Designing a minibinder against cobalt-precorrin-6x reductase

The binder covers a surface of Lentilactobacillus cobalt-precorrin-6x reductase made largely of loops. Stretches rich in glycine, serine and threonine offer hydrogen bonds close to several lysines, with a nonpolar patch beside them and another on a helix near the end of the chain. All structures and outcomes here are computed predictions, and none has been tested experimentally.

Target sequence: MMEASLTEDVPYIRYEREEIPEQGQFLKVVKSIEDAIKLLEDNQDQVYLSTGSKTAPDFASVLGVERLHVRVLPTTNVLEKLTDAGFQANQIDALQGPFTTALNMELFKRSGAQVVITKASGTQGGVQEKIAACEQLGILCIVVERPQLNYPVVCSDVHSLLER

Starting binder, 78 residues: SDFKLYYDDDMDPEDMADMAGLKSPKQRRLFKQFIAMLEQNEDIWEGNRDKMNEALNDFIEYIKENEDEFDEEDSSLQ

Backbone model:
């Protein structure tokens, strides 16, 4: 019975649309990485990046790498990319999830973060735990909206592979 | 497989592919398409993060078990 209720009502999507209010000075939603960077150019806040390894060099090139701390997957290629962009070991959390609210809080606190940048997710991507962590710590969470997905749907290809 | 990925949508699919050990360009392309499909269909997974991660890891295992077939399909048979 609980699953039928969850199926008819996708609470996380509703909560994200209704539960990300302007009330918490600790939450802002922006449309792009560029917009997030603009908010940070006017201050010297310590920034925790949870936007992936691809965008971290962009933040570093505009804001200066010294104010950044980044969370990425622990791969050789990622660490080389970050090192080439000027990140040092004490600026990198190289680990994978799951990231509970409590774990996010400890990571953000250890980094000295005054603002966290993350990407919007659906119900399964972990954004709610990051928002909750920031609210509890009293630091700003900037959520970058996902671009509209333009990838083709390839259900027949995946269906074929999964059935093999 | 002992290795398991946990999906987090602020991680890059290329980095996930690296971590999974996917080396073939075709395997990496299929993996990125699979990630995009998961992201487009999040409402199907409805609060079942474990089921989504199980599907992700099953797909990775399938691709890794068939690595040579994908490479040969790209170059020798077609």

In the starting model, an acidic binder loop carrying D8, D9, D10 and D12 meets the target around S50 to K54, T118 to S121, and K130. The binder's first helix lies against target L73 to V78, while its second and third helices reach target V158, L161 and L162. Each round makes one or more substitutions in the template, meaning the best design so far, and is judged against it.

The first round evaluates D12N, which is predicted to hurt binding severely. In the template, this loop aspartate rests against target G52 and K54 and hydrogen-bonds to the S53 side chain and the backbone of S53 and K54. With asparagine, the binder cannot be placed reliably. The two side chains are similar in size, so the site probably needs a charged carboxylate to accept those bonds.

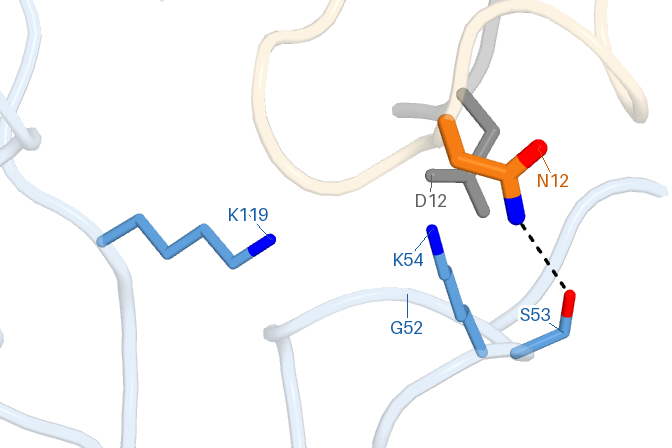
D12N is shown with the old side chain in gray, the new one in orange, and target G52, S53, K54 and K119 in blue. The close-ups each come from a single predicted structure, whose polar contacts are dashed; the discussion ignores those that don't recur across predictions.

After D2H/L30E, predicted binding to the target improves, and this variant becomes the template. Neither binder position, 2 in a loop or 30 in the second helix, holds a lasting contact before or after. Elsewhere, binder D9 gains contact with target A120 and binder E42 bonds to the backbone of target T123 and Q124, while binder Y62 leaves target L161 and R164. The benefit seems indirect and cannot be assigned to either substitution alone.

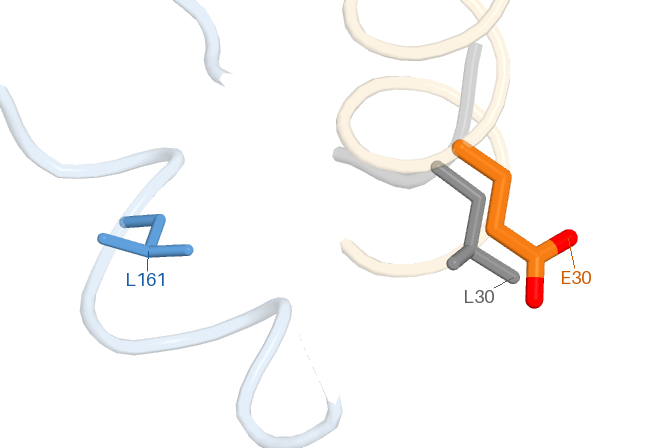
L30E is shown with target L161.

With N41Q, affinity is expected to stay put. The binder's loop asparagine has no regular partner on the target, and the longer glutamine only grazes target V153. Small gains and losses at other positions bring no net advantage, so the template stands.

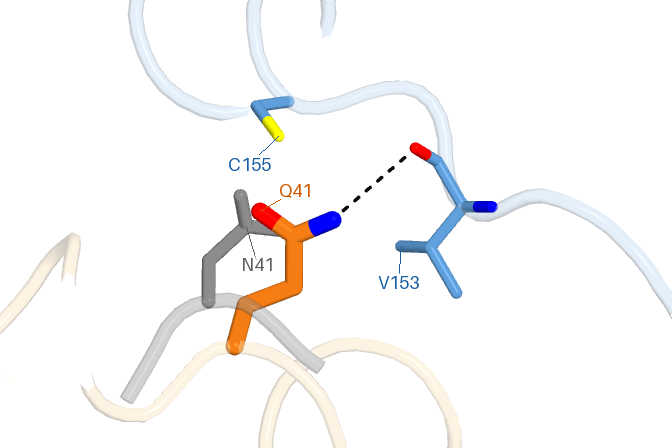
N41Q is shown with target V153 and C155.

For the D15W variant, modelled affinity declines sharply. Binder D15, in the first helix, hydrogen-bonds to target S53 and fits against L73 and V78. The tryptophan variant yields no dependable bound structure and is dropped. A likely reading is that the large ring both forfeits the serine bond and crowds a snug site.

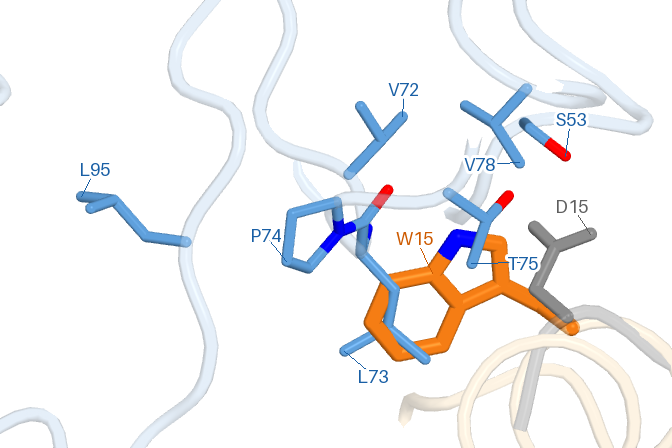
D15W is laid onto the earlier design's pose, with target residues including S53, L73 and V78.

For L5S, the prediction is much worse binding. Leucine and serine alike only brush target Q96 from this loop, but neighbouring binder Y6 loses its backbone hydrogen bond to Q96, and binder D9 loses contact with target A120. Perhaps the nonpolar leucine holds the binder's loop in shape in a way that a small polar residue cannot. Leucine stays.

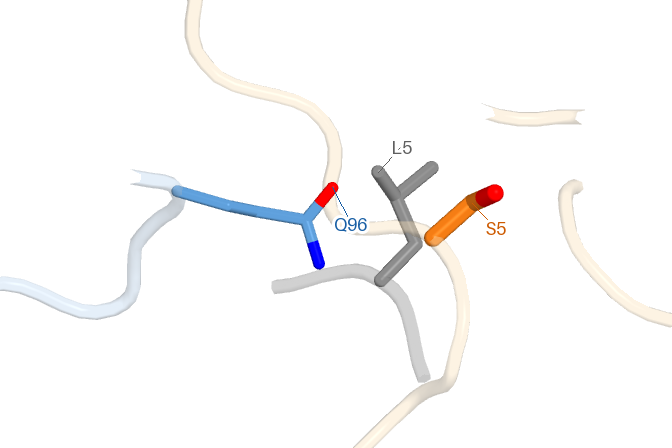
L5S is shown with target Q96.

With R49V, computed binding comes out weaker than for the template. Binder R49, in the third helix, forms a salt bridge with target E129, whereas the short, uncharged valine just reaches target Q124. Binder E42 also lets go of Q124. New contacts, including a salt bridge from binder D9 to target K130, apparently fail to compensate, and arginine is kept.

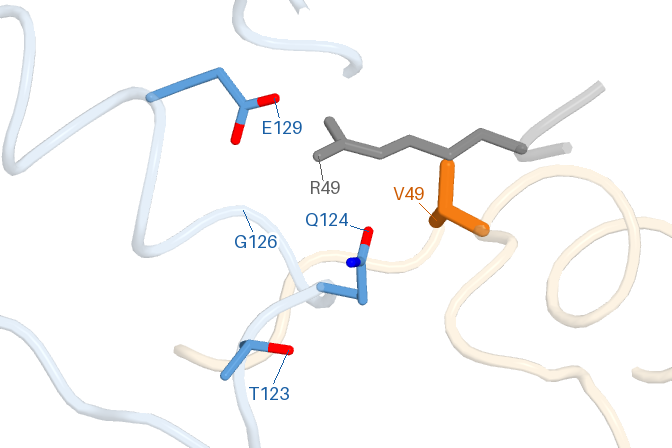
R49V is shown with target T123, Q124, G126 and E129.

The next round tests Q33L, which is predicted neither to help nor to hurt binding. This second-helix glutamine touches target V154 in the starting design but has no persistent contact in the current template, and leucine finds none either. The added nonpolar surface seems to have nothing to engage, and it is not adopted.

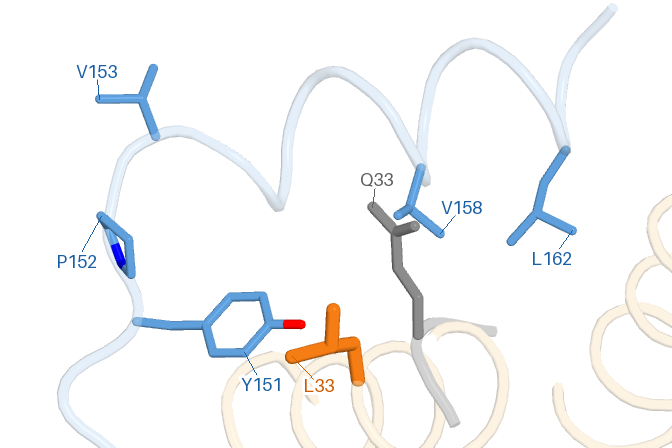
Q33L is shown with target Y151, P152, V153, V158 and L162.

After L5E, predicted binding is greatly reduced. Binder L5 has only glancing contact with target Q96, yet with glutamate there the binder has no trustworthy placement at all. Taken with the serine result, this suggests that the loop depends on a nonpolar residue here, even one that contributes little directly to the interface.

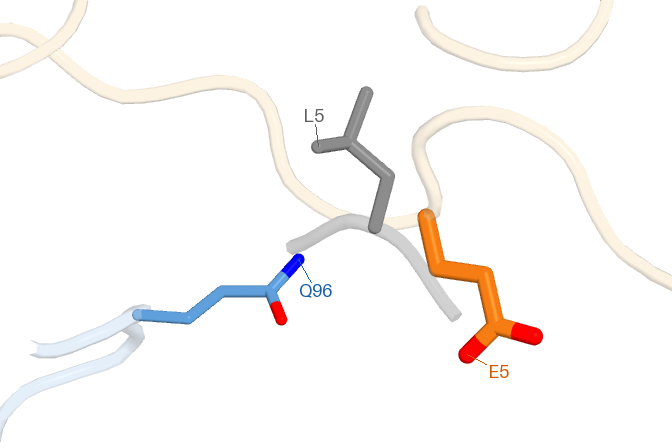
L5E is shown with target Q96.

Given M11D, affinity is expected to increase. The loop methionine lies against target V72, L73 and F99, and aspartate retains only L73. Next door, however, binder D10 trades simple contact with target K119 for hydrogen bonds involving each residue's backbone, and binder D18 bonds to target N77. The smaller residue may let the loop settle more favourably, and its charge may suit the lysines in this region. M11D joins D2H/L30E in the template.

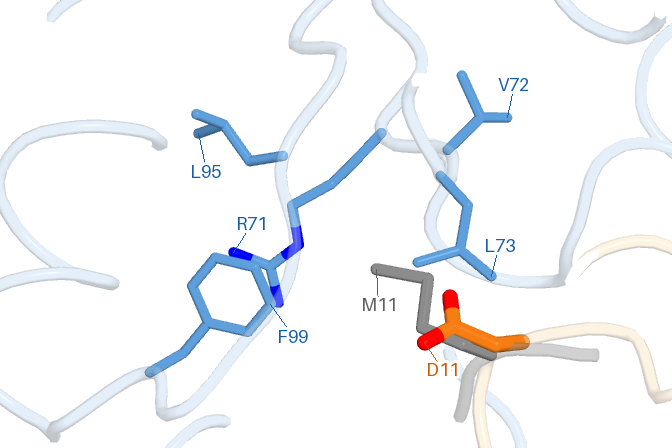
M11D is shown with target R71, V72, L73, L95 and F99.

For the L5M/Y6W variant, modelled affinity holds steady. Methionine skims target Q96 as leucine does. Tryptophan, like tyrosine, covers target Q96, G97 and P98 and bonds to Q96 through its own backbone. Each substitution preserves the general character of the side chain, which plausibly explains the tolerance. The pair is not carried forward.

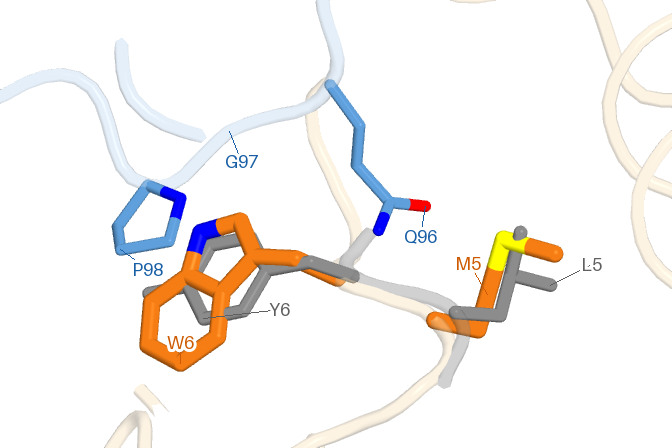
L5M/Y6W is shown with target Q96, G97 and P98.

For N41Q, now tried on the template containing M11D, the prediction is no difference. Neither amide engages the target consistently, and no other contacts shift. Lengthening this loop side chain appears to accomplish little, so asparagine remains.

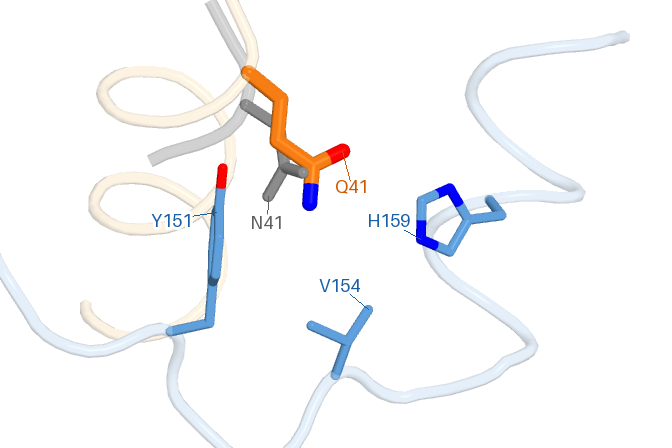
N41Q is shown with target Y151, V154 and H159.

With W45Y, computed binding comes out about equal to that of the template, which is retained. The loop tryptophan lightly touches target E163, while the smaller tyrosine has no stable contact. The hydrogen bond from the backbone of binder G47 to target Q124 also disappears, suggesting that neither interaction carries much weight.

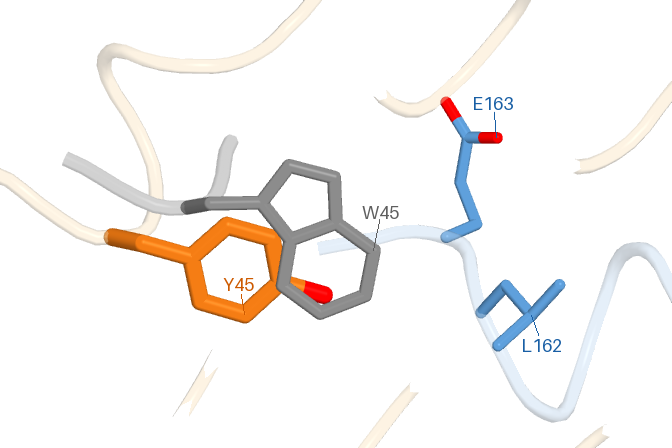
W45Y is shown with target L162 and E163.

Evaluating Q40E/W45Y gives a prediction of neither help nor harm to binding. Binder Q40, in the second helix, hydrogen-bonds to the backbone of target L149, whereas glutamate, which lacks the amide's donor group, merely grazes target N150. The losses seen with W45Y alone recur. The L149 bond thus looks dispensable too, and neither substitution is kept.

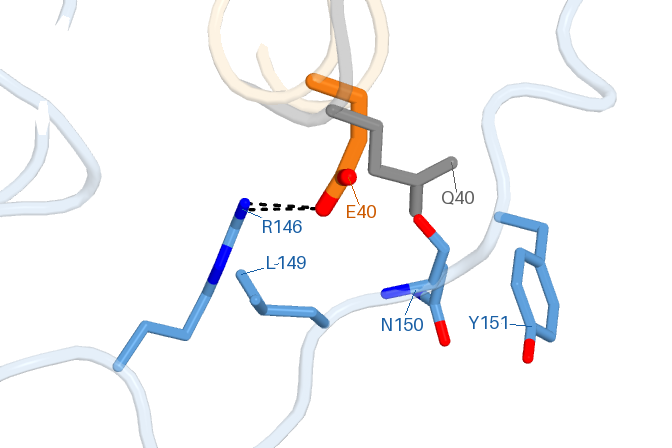
Q40E is shown with target R146, L149, N150 and Y151.

After L5P, predicted binding is reduced, and the template stands. Proline keeps the faint contact with target Q96, while binder D18 loses its hydrogen bond to target N77. The local contacts do not explain the decline. Proline is nonpolar, but its ring restricts the backbone and may be unable to support the loop as leucine does.

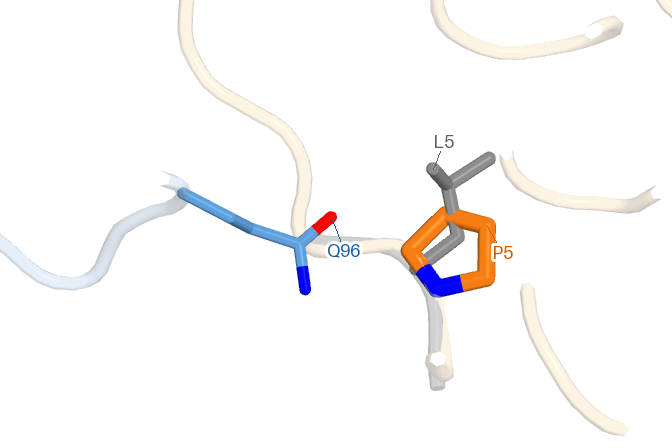
L5P is shown with target Q96.

In the case of E42R, affinity is expected to decrease. The loop glutamate nestles against target G122 and Q124 and hydrogen-bonds to the backbone of T123 and Q124. Arginine gives these up for contact with target S121, and binder Y7 and G47 also lose their hold on this target loop. Backbone amides there probably favour an acceptor, which arginine's side chain cannot supply. Glutamate stays.

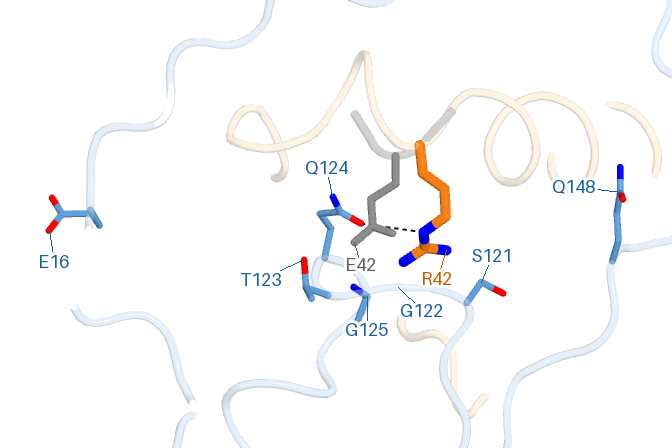
E42R is shown with target residues including S121, G122, T123, Q124 and G125.

For the W45I/R49V variant, modelled affinity declines. Isoleucine brushes target Q124 in place of E163, and valine loses both the arginine's salt bridge to target E129 and its bond to the Q124 backbone. Binder E42 also loses its bonds to the target backbone. Since R49V alone is unfavourable on an earlier template, it is the likelier cause, although W45I is not tested separately. The pair is set aside.

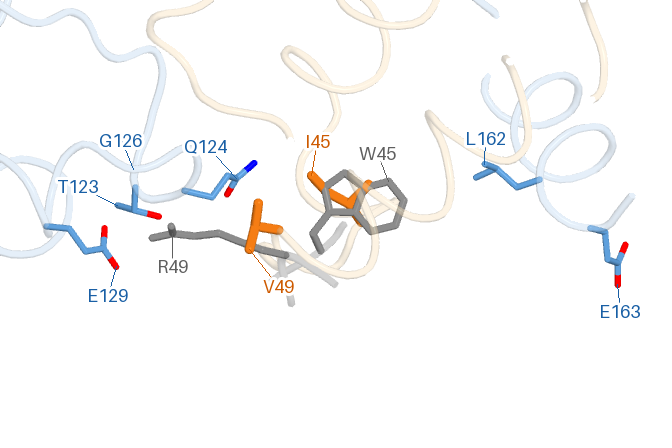
W45I/R49V is shown with target T123, Q124, G126, E129, L162 and E163.

For E46S, the prediction is no change in binding. This loop glutamate makes only marginal contact with target Q124, and serine has no lasting partner. Unlike binder E42, it forms no hydrogen bonds to the target, which may be why its charge can go. The template remains as it is.

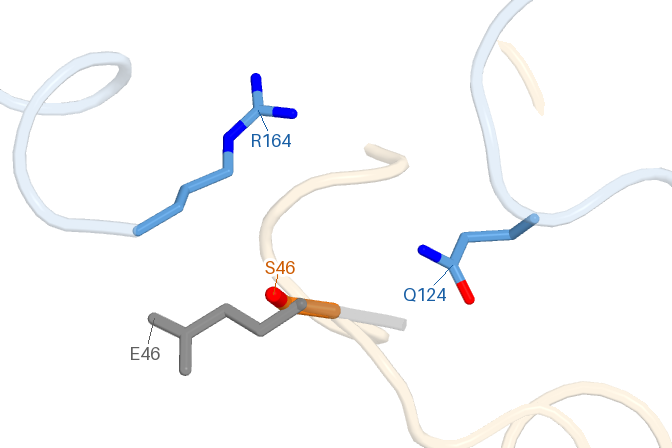
E46S is shown with target Q124 and R164.

With F59N, computed binding comes out level with the template. The third-helix phenylalanine by now only skims target L161. Asparagine sits more firmly against that leucine, while binder G47 loses its backbone bond to target Q124. The interface seems not to need an aromatic ring here, but the substitution brings no advantage and is not kept.

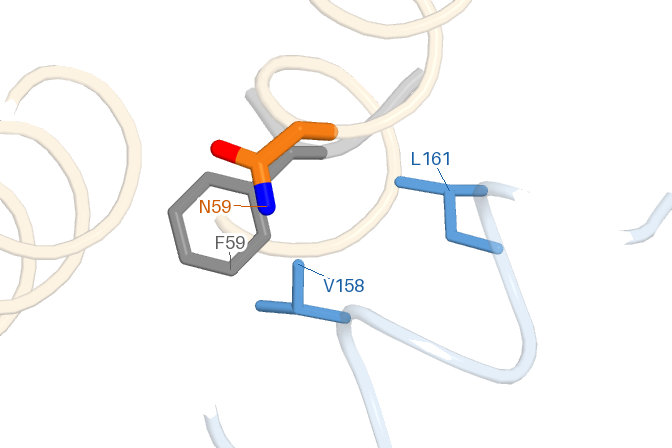
F59N is shown with target V158 and L161.

The best design overall carries D2H/M11D/L30E. It is predicted to bind far better than the starting design, and its interface is modelled with confidence.

Final sequence: SHFKLYYDDDDDPEDMADMAGLKSPKQRREFKQFIAMLEQNEDIWEGNRDKMNEALNDFIEYIKENEDEFDEEDSSLQ

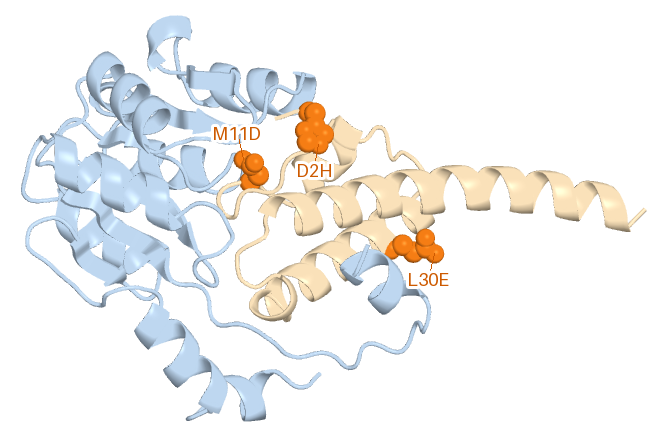
The whole final complex is shown with the target in pale blue, the binder in pale orange, and the side chains of D2H/M11D/L30E as orange spheres.

The predictions favour a binder that presents compact acidic side chains to this target's polar loops and lysines. Binder D8 and D10 pair with target K130, binder D12 pairs with target K119 and bonds to S53 and K54, and binder D15 also bonds to S53. Aspartate is preferred to methionine at binder position 11. Around this centre, an aromatic residue at binder position 6 covers target Q96 to P98. Binder M16 and M19 meet target L73, and binder F34 and M37 meet target V158, though these nonpolar positions, like D8 and D10, are never varied.

The predictions also favour glutamate at binder position 42 for the backbone of target T123 and Q124, arginine at 49 for target E129, a flexible nonpolar residue such as leucine or methionine at 5, and H2 with E30 as a pair. Binder positions 33, 40, 41, 46 and 59 tolerate the substitutions tried, and 45 tolerates tyrosine. For predicted binding, the things to avoid are neutralising D12, putting a bulky ring at 15, placing a polar residue or proline at 5, reversing the charge at 42, and trading R49 for a short nonpolar side chain.